# Reading a Binder Interface on an HPt Domain-Containing Protein

The target is an HPt domain-containing protein from unclassified Fibrobacter.

Target sequence: MTLQELYAKINGNYAEAQNRLMKESFIEKFALMYLKDDSFVSLQNAISAGSIPDCFRAAHTLKGVAANLAFTELQQAASELTEQLRPQTAPADAAMVEVLKVAHEKVVAALNEYNASK

Starting binder sequence: SINLADFSGYDELMAVMAAMMVEDFLGDEADEEKKQRVVRVLLERKDADPNFVVDKKSIQEAKDEV

Folding the sequences together gives this model.
Amino acid sequence: MTLQELYAKINGNYAEAQNRLMKESFIEKFALMYLKDDSFVSLQNAISAGSIPDCFRAAHTLKGVAANLAFTELQQAASELTEQLRPQTAPADAAMVEVLKVAHEKVVAALNEYNASK
Amino acid sequence: SINLADFSGYDELMAVMAAMMVEDFLGDEADEEKKQRVVRVLLERKDADPNFVVDKKSIQEAKDEV
Repeated sequence: MTLQELYAKINGNYAEAQNRLMKESFIEKFALMYLKDDSFVSLQNAISAGSIPDCFRAAHTLKGVAANLAFTELQQAASELTEQLRPQTAPADAAMVEVLKVAHEKVVAALNEYNASK
Repeated sequence: SINLADFSGYDELMAVMAAMMVEDFLGDEADEEKKQRVVRVLLERKDADPNFVVDKKSIQEAKDEV
């Protein structure tokens, strides 16, 4: 699997990744670091604890990670949840969390497939 | 060396990105002290702006500030 195929599988923006991250070795290294990111797990823990501020912090962090890696579908899902949480008046919307979970799992699965193929 | 036990995954990603991309972008144009100051500016900007991205433009702006 190529990096271009990886980004296609996750509905990311490979052209933006090439432009932003300078070269393919950097794209590969930085994209694979997402497997170590704890923002989605932190969001799940915050939901279980009923902590709206921690949900916002986790969603906002995940948006930043996705933005820098050009994971545009994941970024969009994280951004919508971030804006829903920003007023700090309601818990995380279950439908938005599900969309984000699907996007997150898609990225993780594709990165694991990429690692197995190289 | 910063205590990595206090870093989130986002903070680790941004630190690694800034260090590697600054090294590649500046190369021999700057000594190690200047590169470290540019990296520090980038990480301060990431703390101030949740939409901040590390790219050639942000590196050049940080270089111009130092």

The structures here are computed models, and the effects on binding are estimates drawn from them; nothing has been tested in the laboratory.

## The Position 51 Loop and the First Helix

Trial 1 makes the mutation p.Asn51Trp. Asn51 sits in a binder loop, where it hydrogen-bonds to the target's Lys63. When introduced into this binder, p.Asn51Trp is predicted to impair binding to the target, so the starting design remains the best design so far. Trp51 lies against target Lys63 but no longer hydrogen-bonds to it, while binder Phe7 picks up a contact with target Thr61. A likely reason is that a large, mostly apolar ring is a poor substitute for a polar partner to lysine.

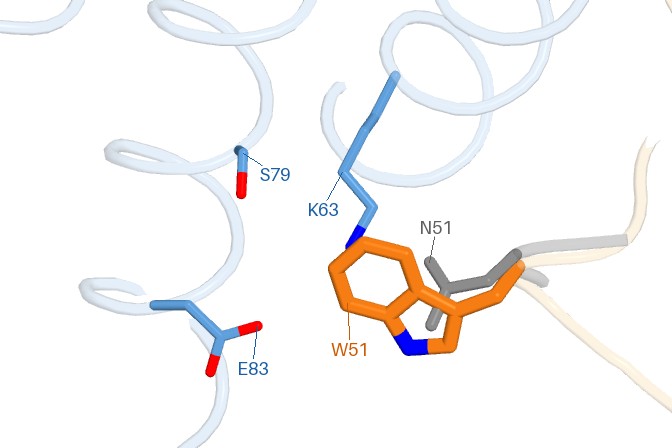
Close-up of p.Asn51Trp, with the old side chain in gray, the new one in orange, and target residues Lys63, Ser79 and Glu83 in blue. Dashes in these pictures mark polar contacts in a single prediction; a bond that most other predictions lack is treated as absent in the text.

Trial 2 makes the mutation p.Leu13Met. Leu13, on the binder's first helix, touches an apolar group on the target: Phe30, Met33, Val65 and Leu69. With p.Leu13Met applied, binding to the target is presumably reduced, and the mutation is not kept. Met13 holds on to Met33, Val65 and Leu69 but loses Phe30, and the neighboring binder residue Glu12 loses its salt bridge with target Lys36. These lost contacts may account for the result.

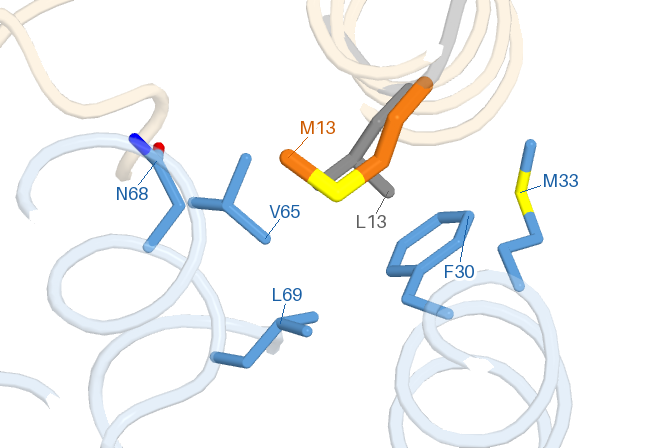
Close-up of p.Leu13Met, with target residues Phe30, Met33, Val65, Asn68 and Leu69.

Trial 3 combines p.Met21Ile with p.Val54Asn. Met21, on the first helix, reaches the target's Leu21, Met22, Phe26 and Phe30. Val54, in a loop, hydrogen-bonds through its own backbone to target Asn68. Introduced together into the best design so far, the two mutations are predicted to produce a large loss in binding, and neither is kept. Ile21 still meets the same four target residues, but Asn54 only grazes target Arg20 and Asn68, without the hydrogen bond. Binder Tyr10 also loses Thr61, Gly64 and Val65. The missing hydrogen bond is a plausible contributor, though the pair leaves each mutation's share unresolved.

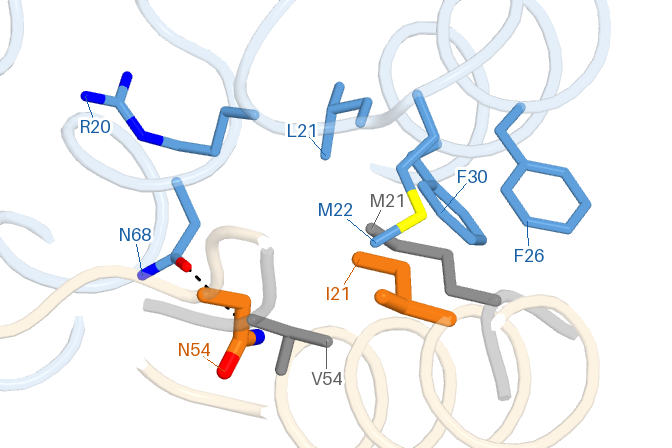
Close-up of p.Met21Ile and p.Val54Asn, with target residues Arg20, Leu21, Met22, Phe26, Phe30 and Asn68.

Trial 4 returns to the same helix position with p.Met21Phe alone. The residue replaced is again Met21, in its apolar surroundings of target Leu21, Met22, Phe26 and Phe30. When introduced into this binder, p.Met21Phe is predicted to impair binding to the target severely, and Met21 stays. The model does not place Phe21 reliably, so its contacts cannot be read. One inference is that a rigid aromatic ring fits this site less well than a flexible methionine.

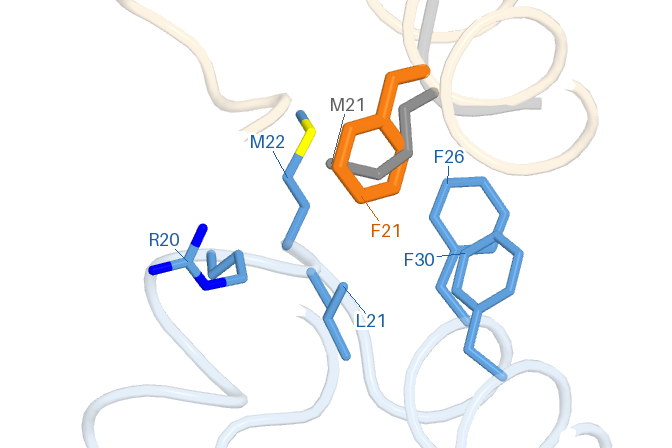
Close-up of p.Met21Phe, with target residues Arg20, Leu21, Met22, Phe26 and Phe30.

## Charged and Polar Contacts Around the Helix

Trial 5 makes the mutation p.Asn51Asp, at the loop position already seen hydrogen-bonding to target Lys63. With p.Asn51Asp applied, binding to the target is presumably enhanced, and this version becomes the best design so far. Asp51 forms a salt bridge with target Lys63, which offers a simple explanation: opposite charges attract. The gain is predicted even though binder Tyr10 loses Thr61, Gly64 and Val65, and binder Asp11 now lies near target Asp37, a pairing of like charges.

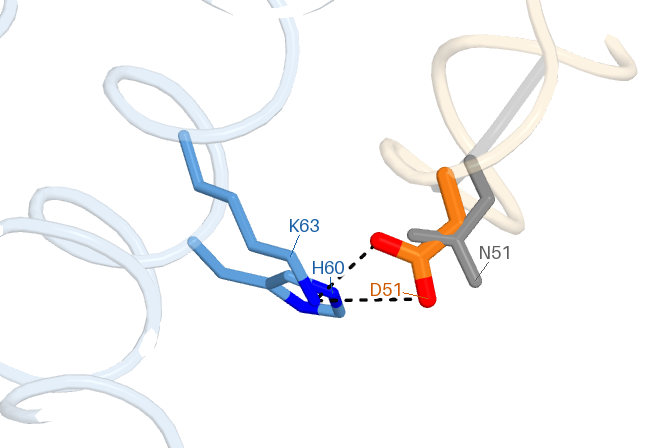
Close-up of p.Asn51Asp, with target residues His60 and Lys63.

Trial 6 makes the mutation p.Asp24Leu. Asp24, on the first helix, touches target Met22 and Phe26 and forms a salt bridge with target Lys23. Introduced into the best design so far, p.Asp24Leu is predicted to produce a large loss in binding to the target, so Asp24 is retained. Leu24 still touches Met22 and Phe26, but it cannot pair with the charge on Lys23. Losing that salt bridge is the likeliest reason, although contacts shift elsewhere too: Tyr10 regains Thr61 and Val65, while Met14 loses Val65.

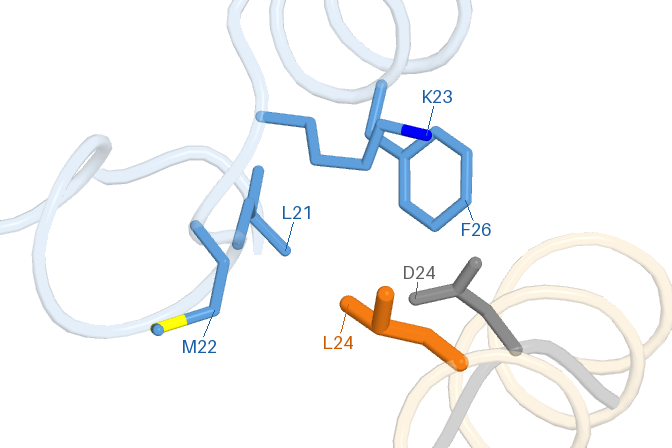
Close-up of p.Asp24Leu, with target residues Leu21, Met22, Lys23 and Phe26.

Trial 7 combines p.Lys46Tyr with p.Val53Trp. Lys46, on the second helix, lies against target Gly64 and its side chain hydrogen-bonds to that residue's backbone. Val53, in the loop, touches target Arg20. When introduced into this binder together, the mutations are predicted to impair binding to the target, and both are dropped. Tyr46 still touches Gly64 and now hydrogen-bonds to the backbones of target Thr61 and Val65; Trp53 still meets Arg20, but binder Asp55 no longer does. With most contacts kept or replaced, the model gives little explanation for the loss, and the two mutations cannot be separated.

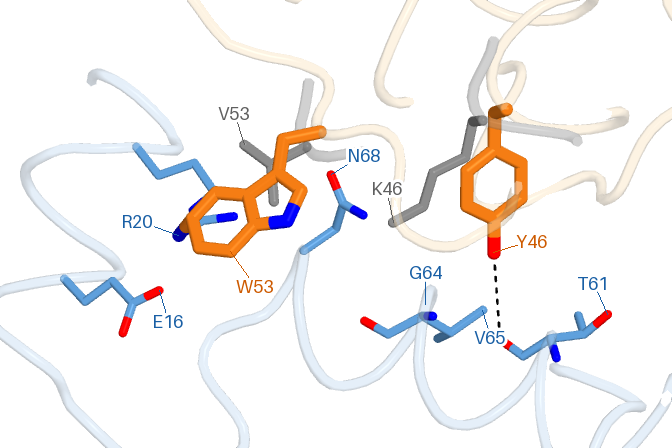
Close-up of p.Lys46Tyr and p.Val53Trp, with target residues Glu16, Arg20, Thr61, Gly64, Val65 and Asn68.

## The Middle of the First Helix and Its Neighbors

Trial 8 makes the mutation p.Met17His. Met17 faces target Leu21, Phe30, Asn68 and Leu69. With p.Met17His applied, binding to the target is presumably much reduced, and Met17 stays. His17 has no dependable position in the model. Its polar ring is probably a poor match for surroundings that are mostly apolar.

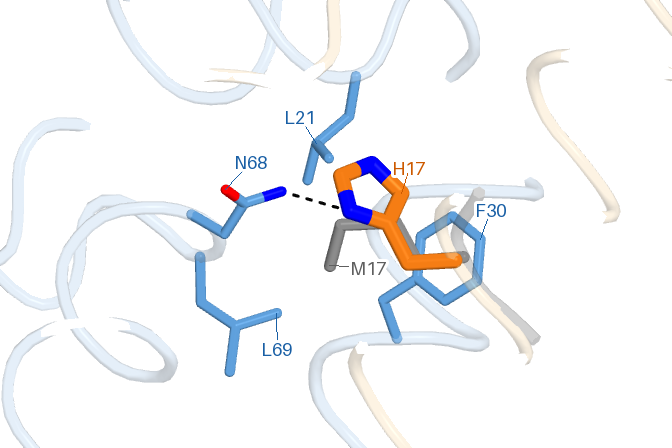
Close-up of p.Met17His, with target residues Leu21, Phe30, Asn68 and Leu69.

Trial 9 pairs p.Asp11Val with p.Met17Trp. Asp11, in the loop before the helix, sits near the like-charged target Asp37, and Met17 has the contacts just described. Introduced into the best design so far, the pair is predicted to produce a large loss in binding to the target, and it is not carried forward. Val11 makes no lasting contact with the target. Trp17 keeps Phe30, Asn68 and Leu69, gives up Leu21 and gains Met33. Trp17 may be too bulky for the site, but the pairing prevents a firm assignment.

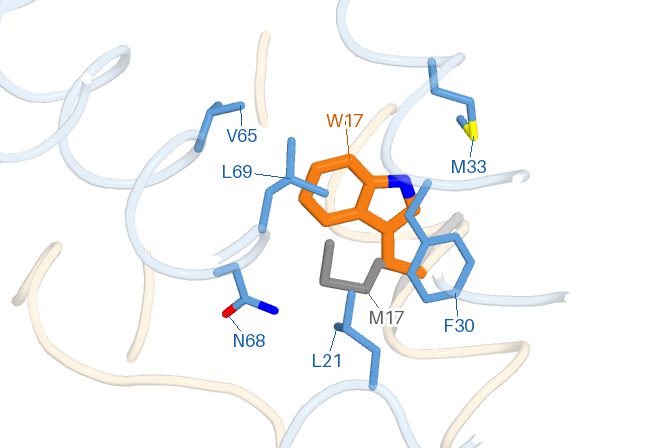
Close-up of p.Met17Trp, with target residues Leu21, Phe30, Met33, Val65, Asn68 and Leu69.

Trial 10 combines p.Asp51Gln with p.Val54Trp. Asp51 holds its salt bridge with target Lys63, and Val54 its backbone hydrogen bond to target Asn68. When introduced into this binder, the two mutations are predicted to impair binding to the target, so Asp51 and Val54 remain. Gln51 touches Lys63 without a salt bridge, whereas Trp54 keeps the backbone hydrogen bond and adds side-chain contact with Asn68. The lost charge pairing is a reasonable suspect, but Trp54 may also contribute.

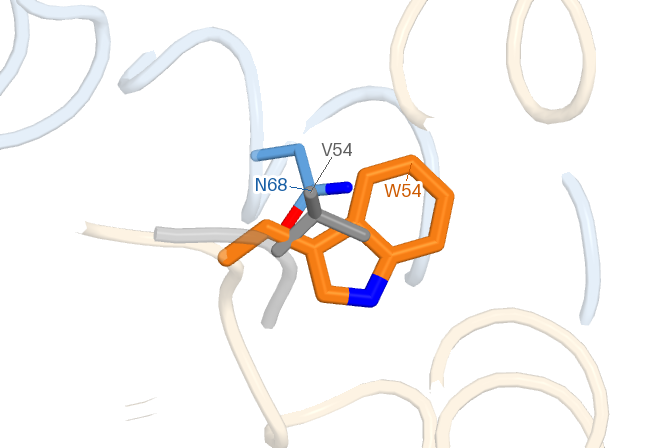
Close-up of p.Val54Trp, with target residue Asn68.

Trial 11 makes the mutation p.Asp11Tyr, replacing the acid that sits near target Asp37. With p.Asp11Tyr applied, binding to the target is presumably maintained, and with no gain to justify a change, the best design so far keeps Asp11. Tyr11 only brushes target Arg57. Nearby, Tyr10 regains Thr61 and Val65, while Met14 loses Val65 and Asn68. These gains and losses may roughly cancel.

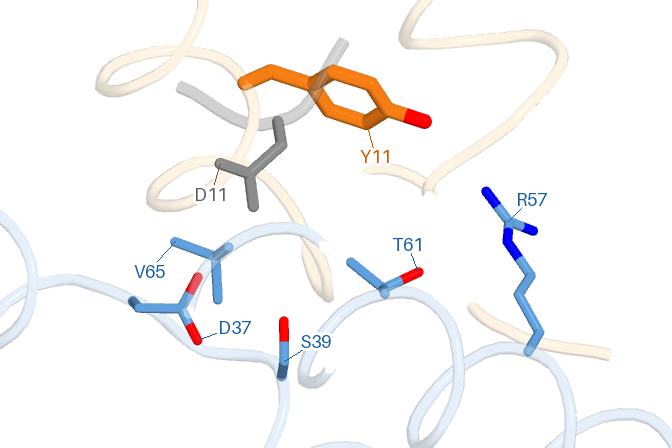
Close-up of p.Asp11Tyr, with target residues Asp37, Ser39, Arg57, Thr61 and Val65.

Trial 12 combines p.Met17Arg with p.Met21Phe, changing two helix residues that both face apolar parts of the target. Introduced into the best design so far, they are predicted to produce a large loss in binding to the target, and both methionines stay. Neither new side chain is placed with confidence. Phe21 alone already carries a large predicted loss, so the effect of a charged Arg17 cannot be judged here.

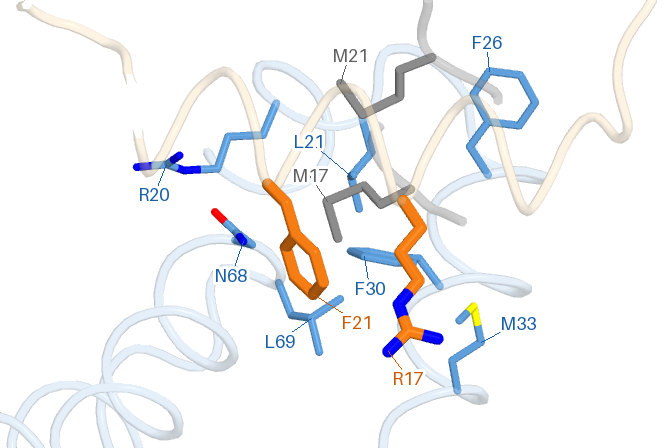
Close-up of p.Met17Arg and p.Met21Phe, with target residues Arg20, Leu21, Phe26, Phe30, Met33, Asn68 and Leu69.

## The Loop and the Start of the Third Helix

Trial 13 combines p.Asp51Ser with p.Lys56Tyr. Asp51 pairs with target Lys63, and Lys56, at the start of the third helix, touches target Met22. When introduced into this binder, the pair is predicted to impair binding to the target strongly, and it is rejected. Ser51 scarcely reaches Lys63, while Tyr56 still touches Met22. The loss of the salt bridge probably matters, though Tyr56 cannot be cleared.

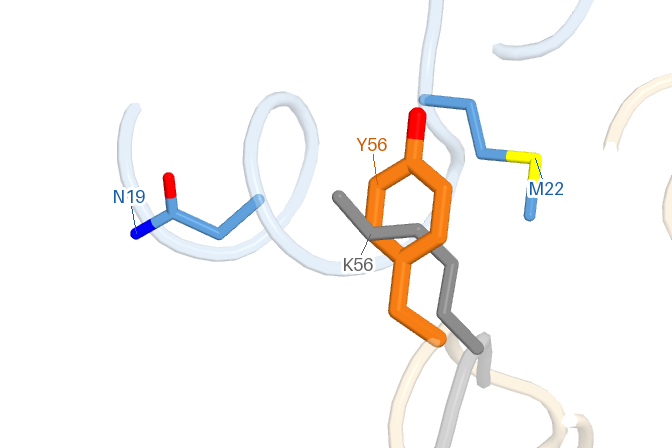
Close-up of p.Lys56Tyr, with target residues Asn19 and Met22.

Trial 14 combines p.Met17Ile with p.Lys56Pro. Met17 touches target Leu21, Phe30, Asn68 and Leu69; Lys56 touches target Met22. With both mutations applied, binding to the target is presumably enhanced, and the double mutant becomes the best design so far. Ile17 keeps only Phe30, and Pro56 still touches Met22. The contacts therefore do not explain the gain. Proline's rigidity might help to hold the start of the helix, but the trial does not show which mutation is responsible.

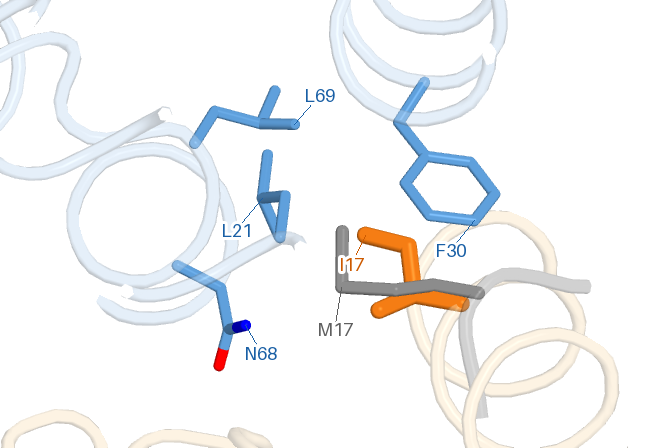
Close-up of p.Met17Ile, with target residues Leu21, Phe30, Asn68 and Leu69.

Trial 15 makes the mutation p.Val53Ile, at the loop residue touching target Arg20. Introduced into the best design so far, p.Val53Ile is predicted to produce no net change in binding to the target, and Val53 is kept. Ile53 keeps Arg20 and adds Ala67 and Asn68. The slightly larger side chain finds more neighbors, but apparently no meaningful advantage.

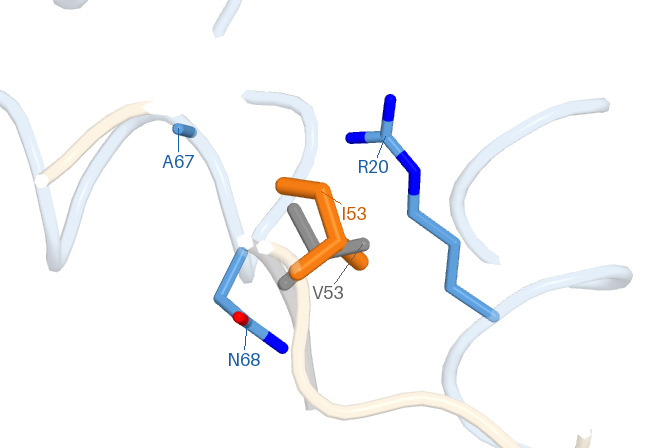
Close-up of p.Val53Ile, with target residues Arg20, Ala67 and Asn68.

## Helix Position 17 and the Outlying Residues

Trial 16 combines p.Ile17Met with p.Lys63His. Ile17 touches target Phe30, while the binder's own Lys63, on the third helix, has no lasting target contact. When introduced into this binder, the two mutations are predicted to have no net effect on binding to the target, and the best design so far is unchanged. Met17 recovers Asn68 and Leu69 beside Phe30; His63 remains without a steady contact. Ile and Met may be nearly interchangeable at position 17, unless His63 masks a difference.

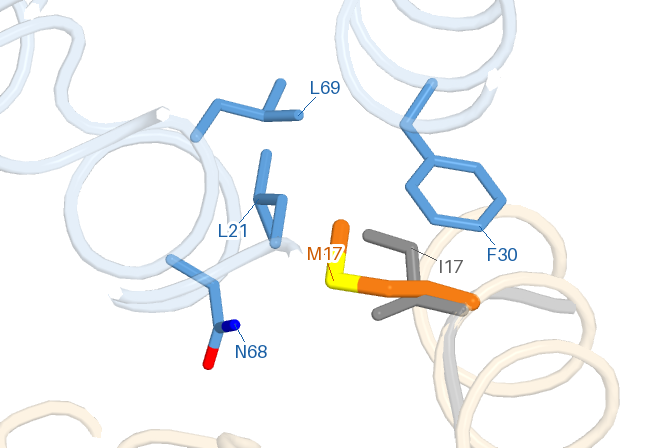
Close-up of p.Ile17Met, with target residues Leu21, Phe30, Asn68 and Leu69.

Trial 17 makes the mutation p.Phe52Tyr, at a loop residue that just grazes target Asn68. With p.Phe52Tyr applied, binding to the target is presumably maintained, and Phe52 stays. Tyr52 grazes Asn68 in the same way, so the added hydroxyl probably has little to act on.

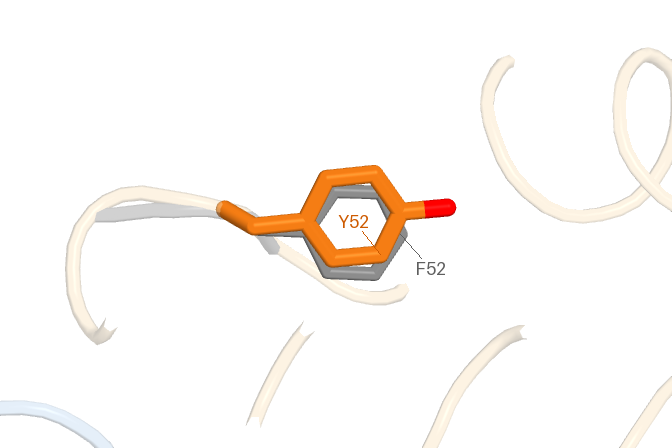
Close-up of p.Phe52Tyr, where no target residue is close enough to be drawn.

Trial 18 combines p.Asp11Leu with p.Ile17Phe. Asp11 touches target Thr61 and lies near the like-charged Asp37; Ile17 touches Phe30. Introduced into the best design so far, the pair is predicted to produce a large loss in binding to the target, and neither mutation is kept. Leu11 has no lasting target contact, while Phe17 touches Phe30, Met33 and Leu69. More contact at position 17 does not bring a better prediction; the ring's bulk may be poorly accommodated, though Leu11 could share the blame.

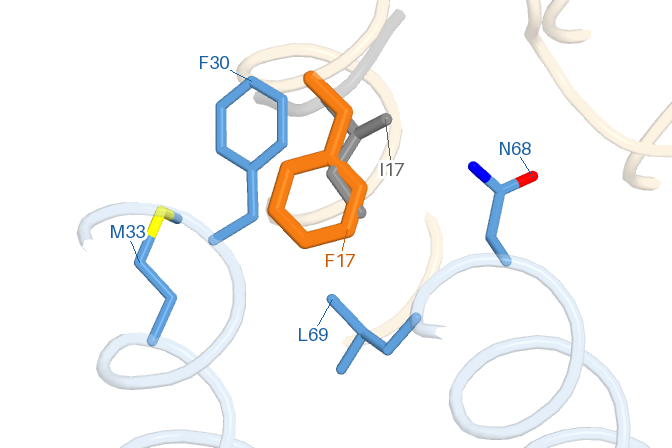
Close-up of p.Ile17Phe, with target residues Phe30, Met33, Asn68 and Leu69.

The overall best is therefore the design from trial 14, which carries p.Asn51Asp, p.Met17Ile and p.Lys56Pro. Its binding is predicted to be far better than that of the starting design.

Final binder sequence: SINLADFSGYDELMAVIAAMMVEDFLGDEADEEKKQRVVRVLLERKDADPDFVVDPKSIQEAKDEV

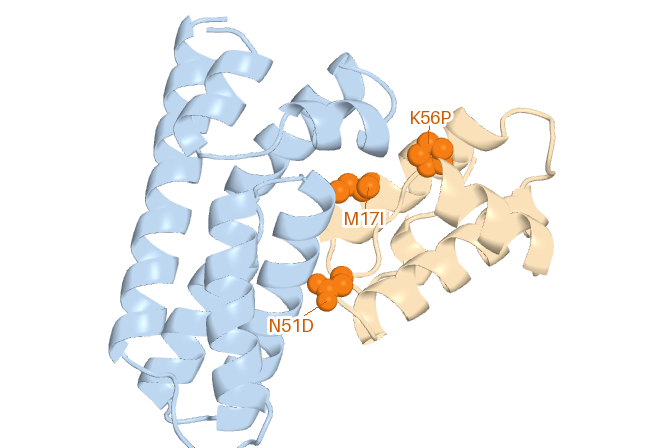
The whole final complex, with the target in pale blue, the binder in pale orange, and the side chains that differ from the start as orange spheres.

## What This Target Wants from a Binder

The predictions favor an acid wherever the binder meets an exposed target lysine. Asp51 opposite Lys63 is the clearest case: it is preferred to Asn, and Trp is worse than Asn. Gln and Ser also do poorly, although each is tried alongside another mutation. Asp24 opposite Lys23 follows the same logic, since Leu keeps the apolar contacts and still carries a large predicted loss.

Along the first helix, the predictions favor aliphatic or methionine side chains against the target's apolar surface. Leu is preferred to Met at position 13. Met suits position 21, where Phe is strongly disfavored and Ile remains unresolved. Position 17 appears to accept Met or Ile; His is strongly disfavored, and Trp, Phe and Arg appear only in unsuccessful pairs.

In the loop, it seems prudent to preserve the backbone hydrogen bond from position 54 to target Asn68, though keeping it does not guarantee a good result. Positions 11 and 52 tolerate Tyr, and position 53 tolerates Ile, without predicted benefit. Pro56 belongs to the best design, but its own contribution is unproven. Above all, a longer list of contacts is not a reliable guide: the predictions reward matched charge and suitable shape more than added bulk.